A methionine lies on a helix of the target, a DUF1330 domain-containing protein from Thermodesulfobacteriota, forming a small hydrophobic patch with nearby leucines. Around it are glutamines and basic side chains. An 84-residue minibinder covers this surface with its second and third helices.

Target sequence: MSVYLLAEVEKIHDEKSYNEYIEKARPIVTRYGGKYIVTSDKLSPMSPSWTAQKVVLIEFENKQRMQECFQSAEYREIVHLRTGSIESKAVLIE

Starting binder: GELLRRYLVELAVTREEVKAAGLLPKDERHVLNPITDIEFLINVELDDPDATEADVANTEKAAGEMMTAMFKDFAAAKKRAAAQ

A model of the two together, with the target as the first chain:
């Protein structure tokens, strides 16, 4: 059964670093069978508590394919471009 | 999964230490975000009824390596904060 990773970007502190992360992460995620279902910064909040400015939704075939992706040396080499550049939240949807 | 559960305990303690360390804001993000990333990978593995022994072993290895890198970054961040 497919699983979905929903990431919500709350604040971007370093837009250049984050954009580089996105460019480098996409081919890695795709190599592990991930599919970008939604990538959008054009959000219309329907409640006042919504604070995310960007949403990314990625489908993986299963949990282990997702684990392989995010544990890979390729991904770990570029993750620093994300960890200092944004504040975000994520949830796994099964 | 005994090792992975031990890692979760250590990460929870470390998170509180990081929040109390007075780090520069960018350094704090560079340490806290990896802690959250590692916790996520561990919890997904522990909650996966289909995980094989090889899956668990791979996650144990990756989490350990990521924690080692995080502790190195935390130590460096503490030195930068103290060098005021």
């Amino acid at each position: 059964m497919s699983v979905y990773l929903l990431a919500e970007v709350e604040k971007i502190h370093d837009e250049k670093s984050y954009n580089e992360y996105i460019e480098k992460a996409r081919p890695i995620v795709t190599r592990y069978g991930g599919k970008y279902i939604v990538t959008s910064d054009k959000l219309s909040p329907m409640s006042p508590s919504w604070t995310a400015q960007k949403v990314v939704l990625i489908e993986f075939e299963n949990k282990q394919r997702m684990q392989e992706c995010f544990q890979s040396a390729e991904y770990r080499e570029i993750v620093h471009l994300r960890t200092g550049s944004i504040e975000s939240k994520a949830v796994l949807i099964e | 999964g005994e090792l992975l559960r031990r890692y979760l305990v250590e990460l929870a303690v470390t998170r509180e230490e990081v929040k109390a360390a007075g780090l520069l804001p960018k350094d704090e993000r560079h340490v806290l975000n990896p802690i959250t990333d590692i916790e996520f990978l561990i919890n997904v593995e522990l909650d996966d009824p289909d995980a094989t022994e090889a899956d668990v072993a791979n996650t144990e290895k990756a989490a350990g390596e990521m924690m080692t890198a995080m502790f190195k970054d935390f130590a460096a961040a503490k030195k930068r904060a103290a060098a005021q």

Every structure and outcome here reflects a computed view of the interface, and none is a laboratory measurement. Each mutant is made from, and compared with, the best binder so far, called the working design.

The first mutant combines Asp37Glu, Leu41Val and Asp48Ala. Binder Asp37 forms a salt bridge with target Arg82, Leu41 has a backbone hydrogen bond with target Gln67, and Asp48 rests against target Lys63 while hydrogen bonding to Gln64. Predicted binding strength is far lower than for the working design. The mutant cannot be placed reliably on the target, so no single mutation can be blamed.

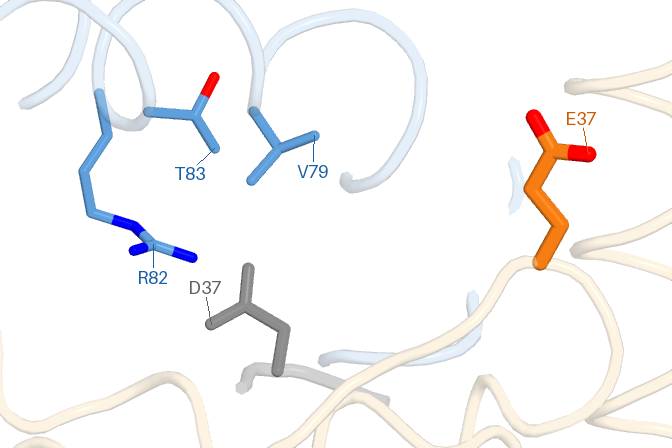
Asp37Glu overlaid on the earlier pose, with the old side chain gray, the new one orange, and target Val79, Arg82 and Thr83 blue. Here and below, any dashes link polar atoms that lie close in one sampled model; a bond that most other predictions lack is treated as absent in the text.

Arg29Lys, Phe40Trp and Asp48His come next. Binder Arg29 touches target His13 and bonds to the Gly84 backbone, Phe40 covers target Met66 and Leu92, and Asp48 meets target Lys63 and Gln64. The computed verdict is probably a large loss in affinity. No dependable arrangement emerges; tryptophan may overfill the patch, or the polar replacements may fit poorly.

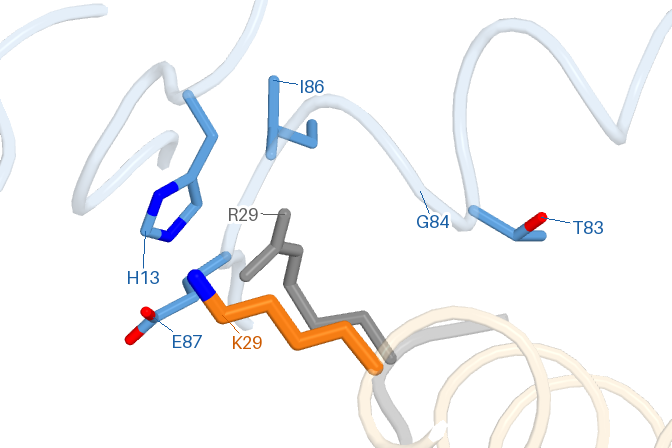
Arg29Lys overlaid on the earlier pose, near target His13 and Gly84.

Leu41Ile, Pro49Lys and Thr59Trp alter the leucine beside target Gln67, a loop proline grazing target Lys63, and a threonine hydrogen bonded to target Gln71. Following these mutations, the binder is expected to hold much less tightly. Its position becomes uncertain, perhaps because a bulky indole cannot stand in for threonine's small hydroxyl.

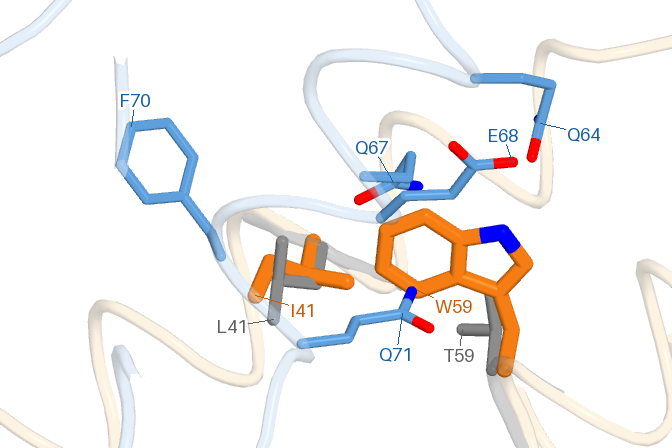
Thr59Trp and Leu41Ile overlaid on the earlier pose, near target Gln67, Phe70 and Gln71.

Another mutant carries Lys26Arg, Val44Leu and Glu45Asp. Binder Lys26 skims target Asp14 and Gly84, Val44 nestles among target Lys63, Met66, Gln67 and Leu92, and Glu45 hydrogen bonds to target Gln64. The target is predicted to find this a looser partner. Yet Arg26 gains a salt bridge to Asp14 and a bond to the Gly84 backbone, Leu44 keeps valine's neighbors, and Asp45 bonds to both glutamines. These contacts do not explain the decline.

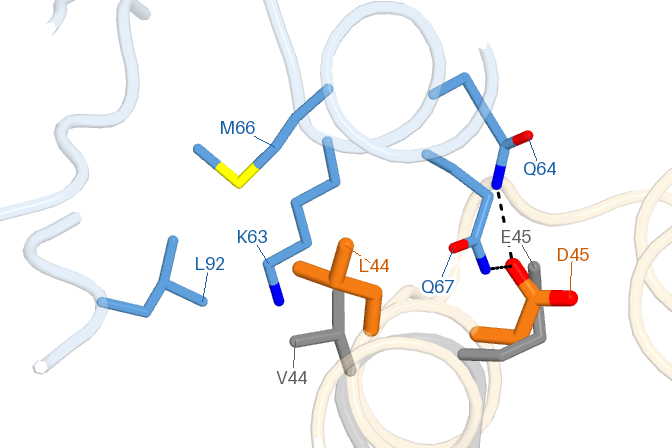
Val44Leu and Glu45Asp among target Lys63, Gln64, Met66, Gln67 and Leu92.

Glu45Gln and Ala62Gln replace the acid bonded to target Gln64 and an alanine lying against target Gln71. Modelled binding strength falls far below that of the working design. Binder Gln45 only brushes target Gln67, Gln62 adds a hydrogen bond to target Arg76, and binder His30 loses its bond to the target's Gly84 backbone. Extra bulk at position 62 may shift the whole binder.

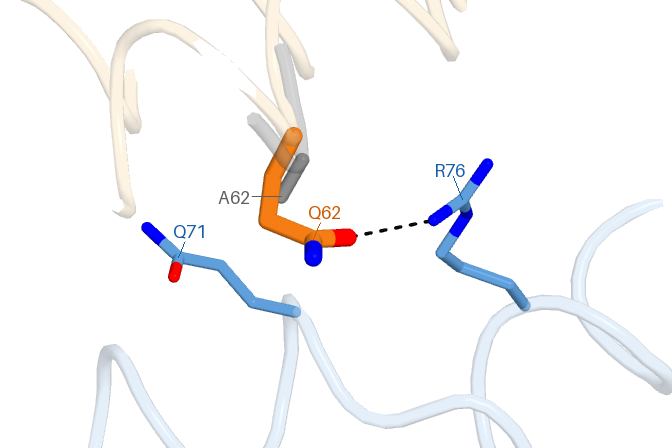
Ala62Gln beside target Gln71 and Arg76.

Val44Lys, Ala51Arg and Thr59Ser change the valine on the hydrophobic patch, a loop alanine just reaching target Gln64, and the threonine bonded to target Gln71. The prediction points to a large loss in affinity. No clear binding mode remains, and a plausible cause is the cost of pressing a charged lysine against target Met66 and Leu92, close to the positive Lys63.

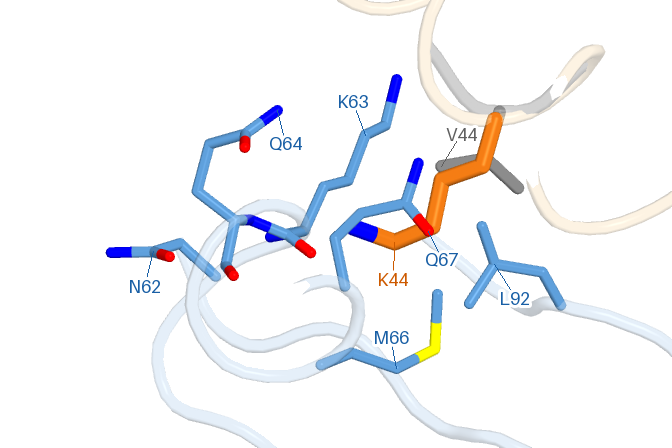
Val44Lys overlaid on the earlier pose, near target Lys63, Met66 and Leu92.

Arg29Tyr and Glu45Asp exchange the arginine at target His13 and Gly84 and shorten the acid at target Gln64. After these changes, the binder is predicted to bind much more weakly, and its placement is unresolved. Tyrosine may be unable to reproduce arginine's reach to the target backbone, although Glu45Asp could contribute.

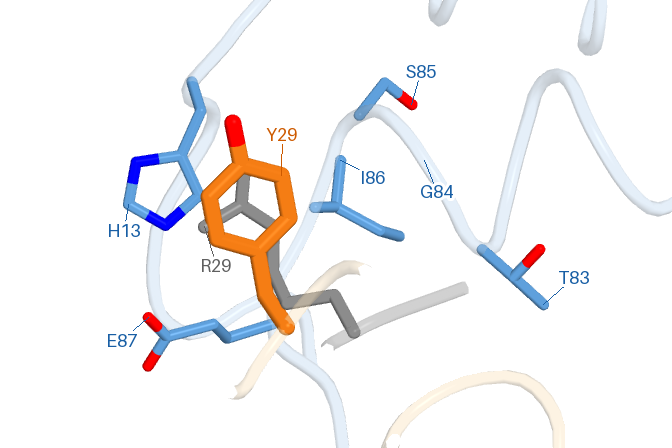
Arg29Tyr near target His13, Gly84 and Glu87.

Leu41Gln and Asp48Asn put amides in place of the leucine by target Gln67 and the aspartate by target Lys63 and Gln64. With both installed, the target is expected to find a far looser partner. The new contacts cannot be trusted. Asparagine nearly preserves aspartate's shape, so the missing charge near Lys63 may matter, as may the added polarity at position 41.

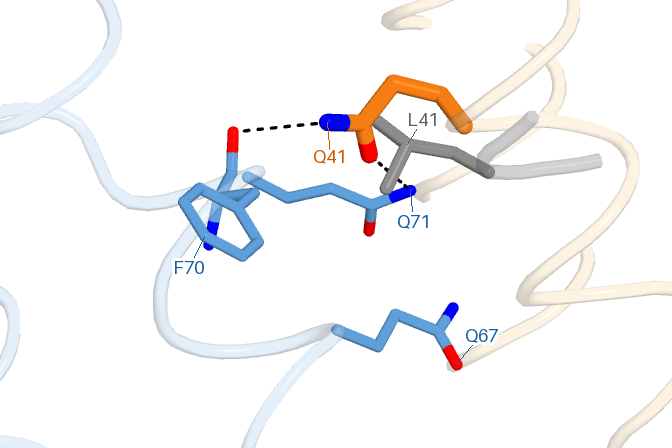
Leu41Gln near target Gln67, Phe70 and Gln71.

Glu45Ala and Asn58Lys affect the acid bonded to target Gln64 and an asparagine at the edge of target Gln71. Computed binding strength seems lower than for the working design. Binder Ala45 loses the hydrogen bond and scarcely reaches target Gln67, while Lys58 stays peripheral. Both mutations make the binder more positive, which may sit badly with the site's basic residues.

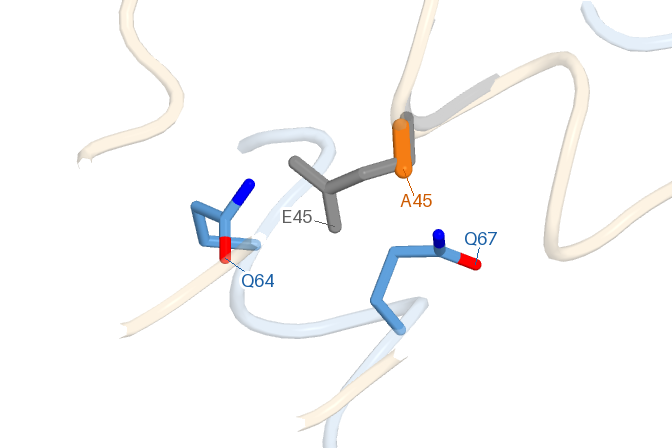
Glu45Ala beside target Gln64 and Gln67.

Asp48Ser, Asn58Asp and Glu65Val alter the loop contact with target Lys63 and Gln64, the faint contact with target Gln71, and a salt bridge to target Arg76. The modelled result is probably a steep drop in affinity. The binder finds no convincing position, possibly because two acids that lay beside basic target residues are gone.

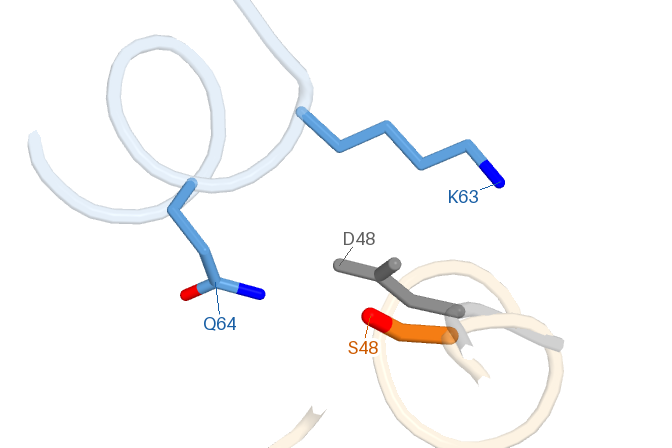
Asp48Ser overlaid on the earlier pose, near target Lys63 and Gln64.

Asp37Phe, Asp47Leu and Pro49Asp replace the partner of target Arg82 and two residues that graze target Lys63. So mutated, the binder is expected to bind far less tightly. Its orientation is in doubt, but phenylalanine cannot form aspartate's salt bridge, and that is a likely part of the cost.

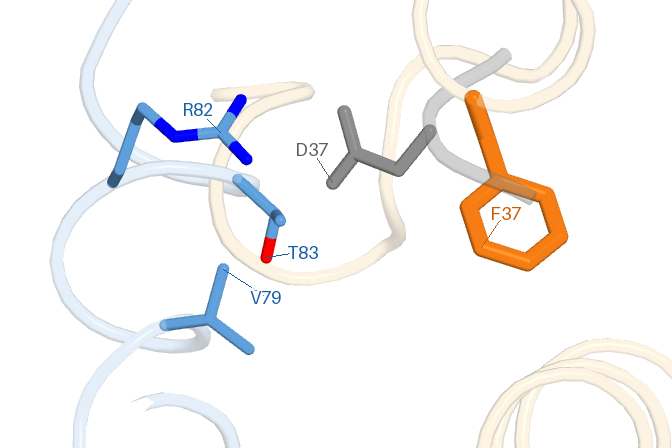
Asp37Phe overlaid on the earlier pose, near target Val79, Arg82 and Thr83.

Leu41His and Asp55Ser change the leucine at target Gln67 and an aspartate resting on target Gln64. The target is predicted to find this mutant a looser partner. Binder His41 keeps the backbone bond, adds another hydrogen bond to Gln67 and leans on target Phe70, while Ser55 almost loses Gln64. The loss at position 55 may outweigh the added contacts, or histidine may be costly to bury.

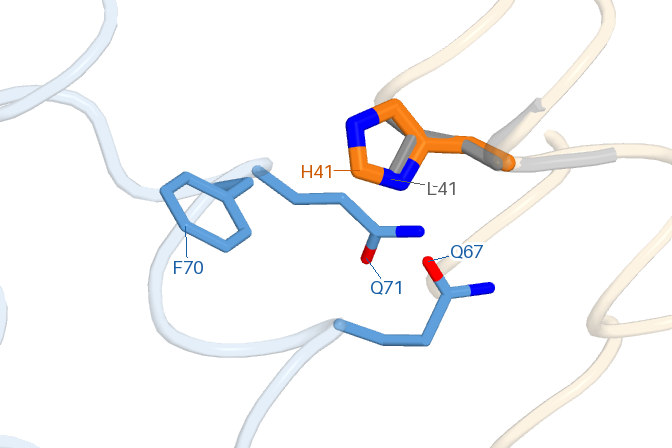
Leu41His beside target Gln67, Phe70 and Gln71.

His30Ser and Leu41Met both lie in the second helix. Binder His30 touches target His80 and hydrogen bonds to Thr83 and the Gly84 backbone, while Leu41 has its backbone bond with target Gln67. Predicted binding strength is higher than for the working design. Ser30 makes little contact, Met41 reaches target Gln71, and binder Asn33 gains a bond to the backbone of target Ile86. The smaller serine may let the helix settle better, though methionine could also help. This mutant becomes the working design.

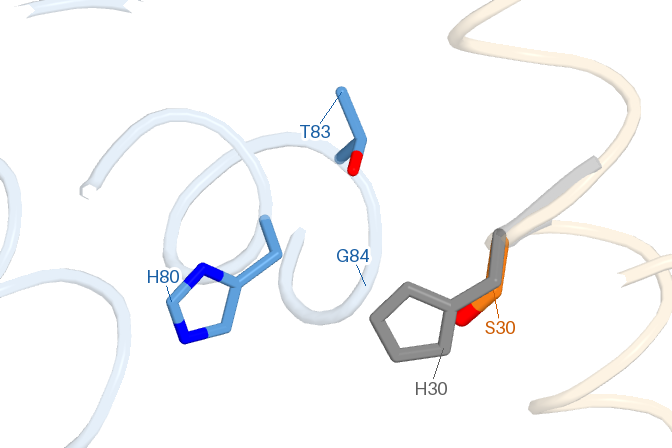
His30Ser beside target His80, Thr83 and Gly84.

Arg29Leu, Ser30Tyr and Glu65Tyr replace the arginine bonded to target Gly84, the new serine skimming target Thr83 and Gly84, and the acid paired with target Arg76. The calculation suggests a loss in affinity. Leu29, Tyr30 and Tyr65 lie against target His13, His80 and Arg76 respectively, but this packing apparently fails to repay the lost hydrogen bond and salt bridge.

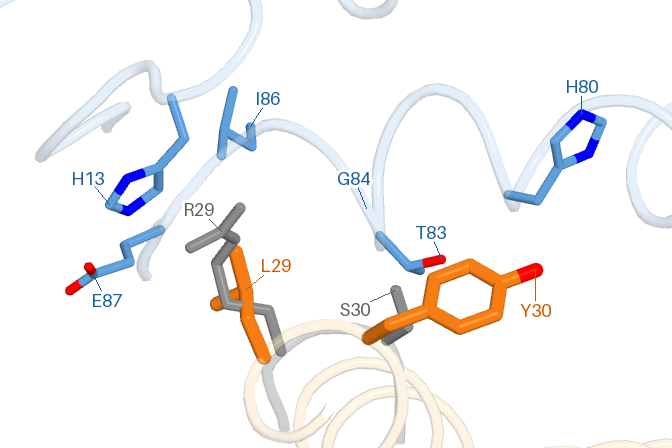
Arg29Leu and Ser30Tyr near target His13, His80 and Gly84.

Asp37Ile, Met41Ser and Asp47Glu alter the bridge to target Arg82, the methionine at target Gln67 and Gln71, and a marginal contact with target Lys63. Following these mutations, much weaker binding is predicted. No settled complex results, which is consistent with a need for aspartate opposite Arg82 without isolating it.

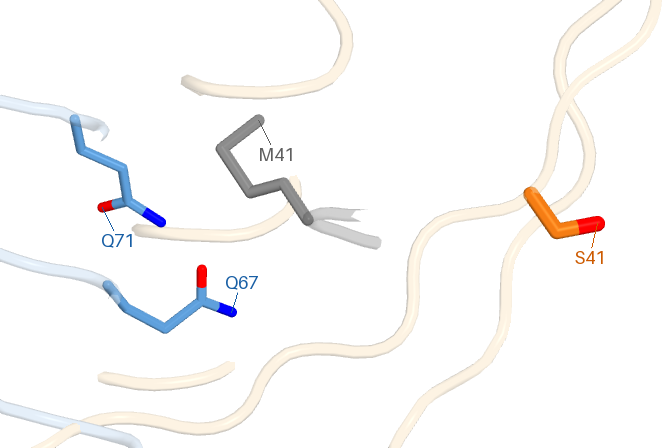
Met41Ser overlaid on the earlier pose, near target Gln67 and Gln71.

Arg29Lys and Asp48Pro change the arginine at target His13 and Gly84 and the aspartate against target Lys63. The target is expected to find this a much looser partner, and the model offers no reliable placement. Lysine keeps the charge but lacks arginine's flat hydrogen-bonding group, while proline removes an acid and may distort the loop.

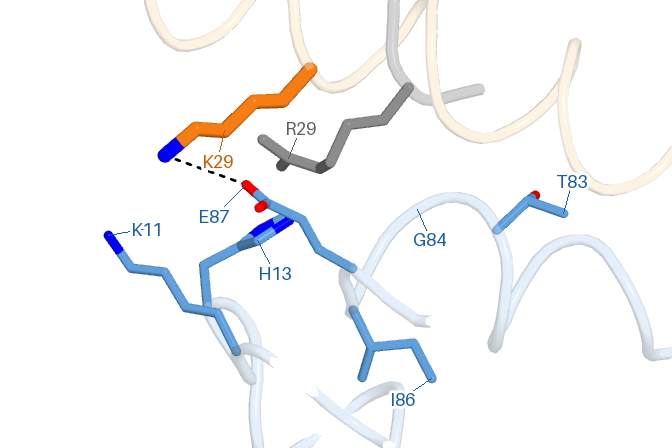
Arg29Lys near target Lys11, His13, Gly84 and Glu87.

Pro34Thr, Met41Leu and Glu45Gln replace a proline resting on target Thr83, the methionine against target Gln71, and a glutamate that now only grazes target Gln67. Binding strength is computed to be higher than for the working design. Thr34 and Gln45 touch the target lightly, and the restored Leu41 keeps the backbone bond with Gln67. The contacts do not explain the gain, although removing a proline may steady the helix. All three mutations pass into the working design.

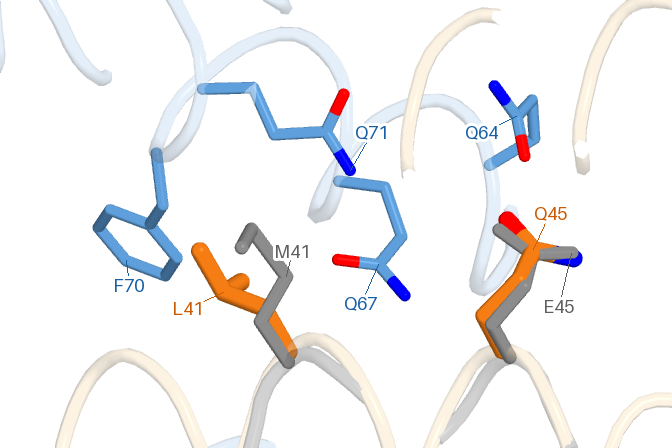
Met41Leu and Glu45Gln near target Gln64, Gln67, Phe70 and Gln71.

Arg29Asp and Met66Ser reverse the charge beside target His13 and Gly84 and shorten the binder's own Met66, which lies on target Arg76. The predicted effect is probably a large loss in affinity. Asp29 sits near target Glu87, where repulsion is likely, and Ser66 hardly reaches Arg76. Binder Phe40 also loses contact with target Leu5, and new packing of Leu41 and Thr59 against target Gln71 seems not to compensate.

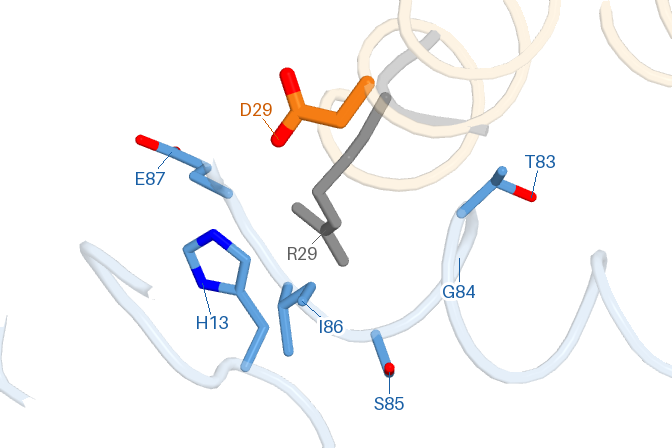
Arg29Asp near target His13, Gly84 and Glu87.

The best design overall carries His30Ser, Pro34Thr and Glu45Gln, with position 41 back at leucine. It is predicted to bind far better than the starting binder, through a confidently modelled interface.

Final binder: GELLRRYLVELAVTREEVKAAGLLPKDERSVLNTITDIEFLINVQLDDPDATEADVANTEKAAGEMMTAMFKDFAAAKKRAAAQ

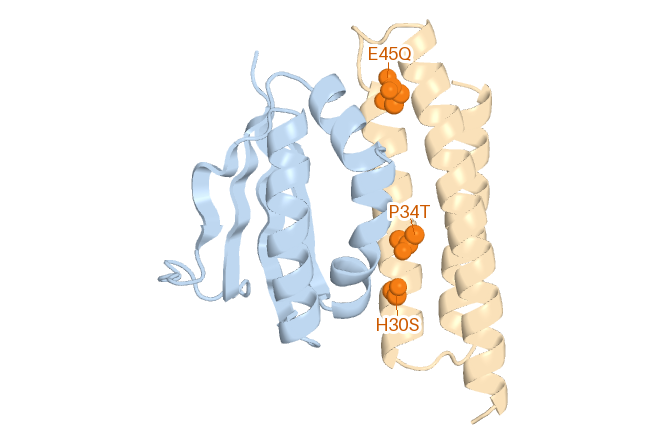
The final complex, with the target pale blue, the binder pale orange, and the side chains that differ from the start as orange spheres.

Against this target, the predictions favor a compact hydrophobic center surrounded by matched polar groups. Binder Phe40 and Val44 cover target Met66 and Leu92, with Leu41 alongside. Acids at binder positions 37, 65 and 48 face target Arg82, Arg76 and Lys63 respectively. Binder Arg29 and Asn33 hydrogen bond to the target backbone at Thr83, Gly84 and Ile86. On the third helix, Asp55 meets target Gln64, the small Thr59 and Ala62 meet target Gln71, and the binder's Met66 lies against target Arg76.

The predicted gains come with a small residue at position 30, no proline at 34 and a neutral amide at 45, although none is tested alone and Glu45Gln also appears in a much poorer mutant. The predictions discourage replacing Arg29 or the three acids facing basic residues, putting charge on the hydrophobic patch, and adding bulk at positions 40, 44, 59 or 62, again on the evidence of combined mutations. Added contacts are an unreliable guide here, since several mutants gain hydrogen bonds and still lose predicted affinity.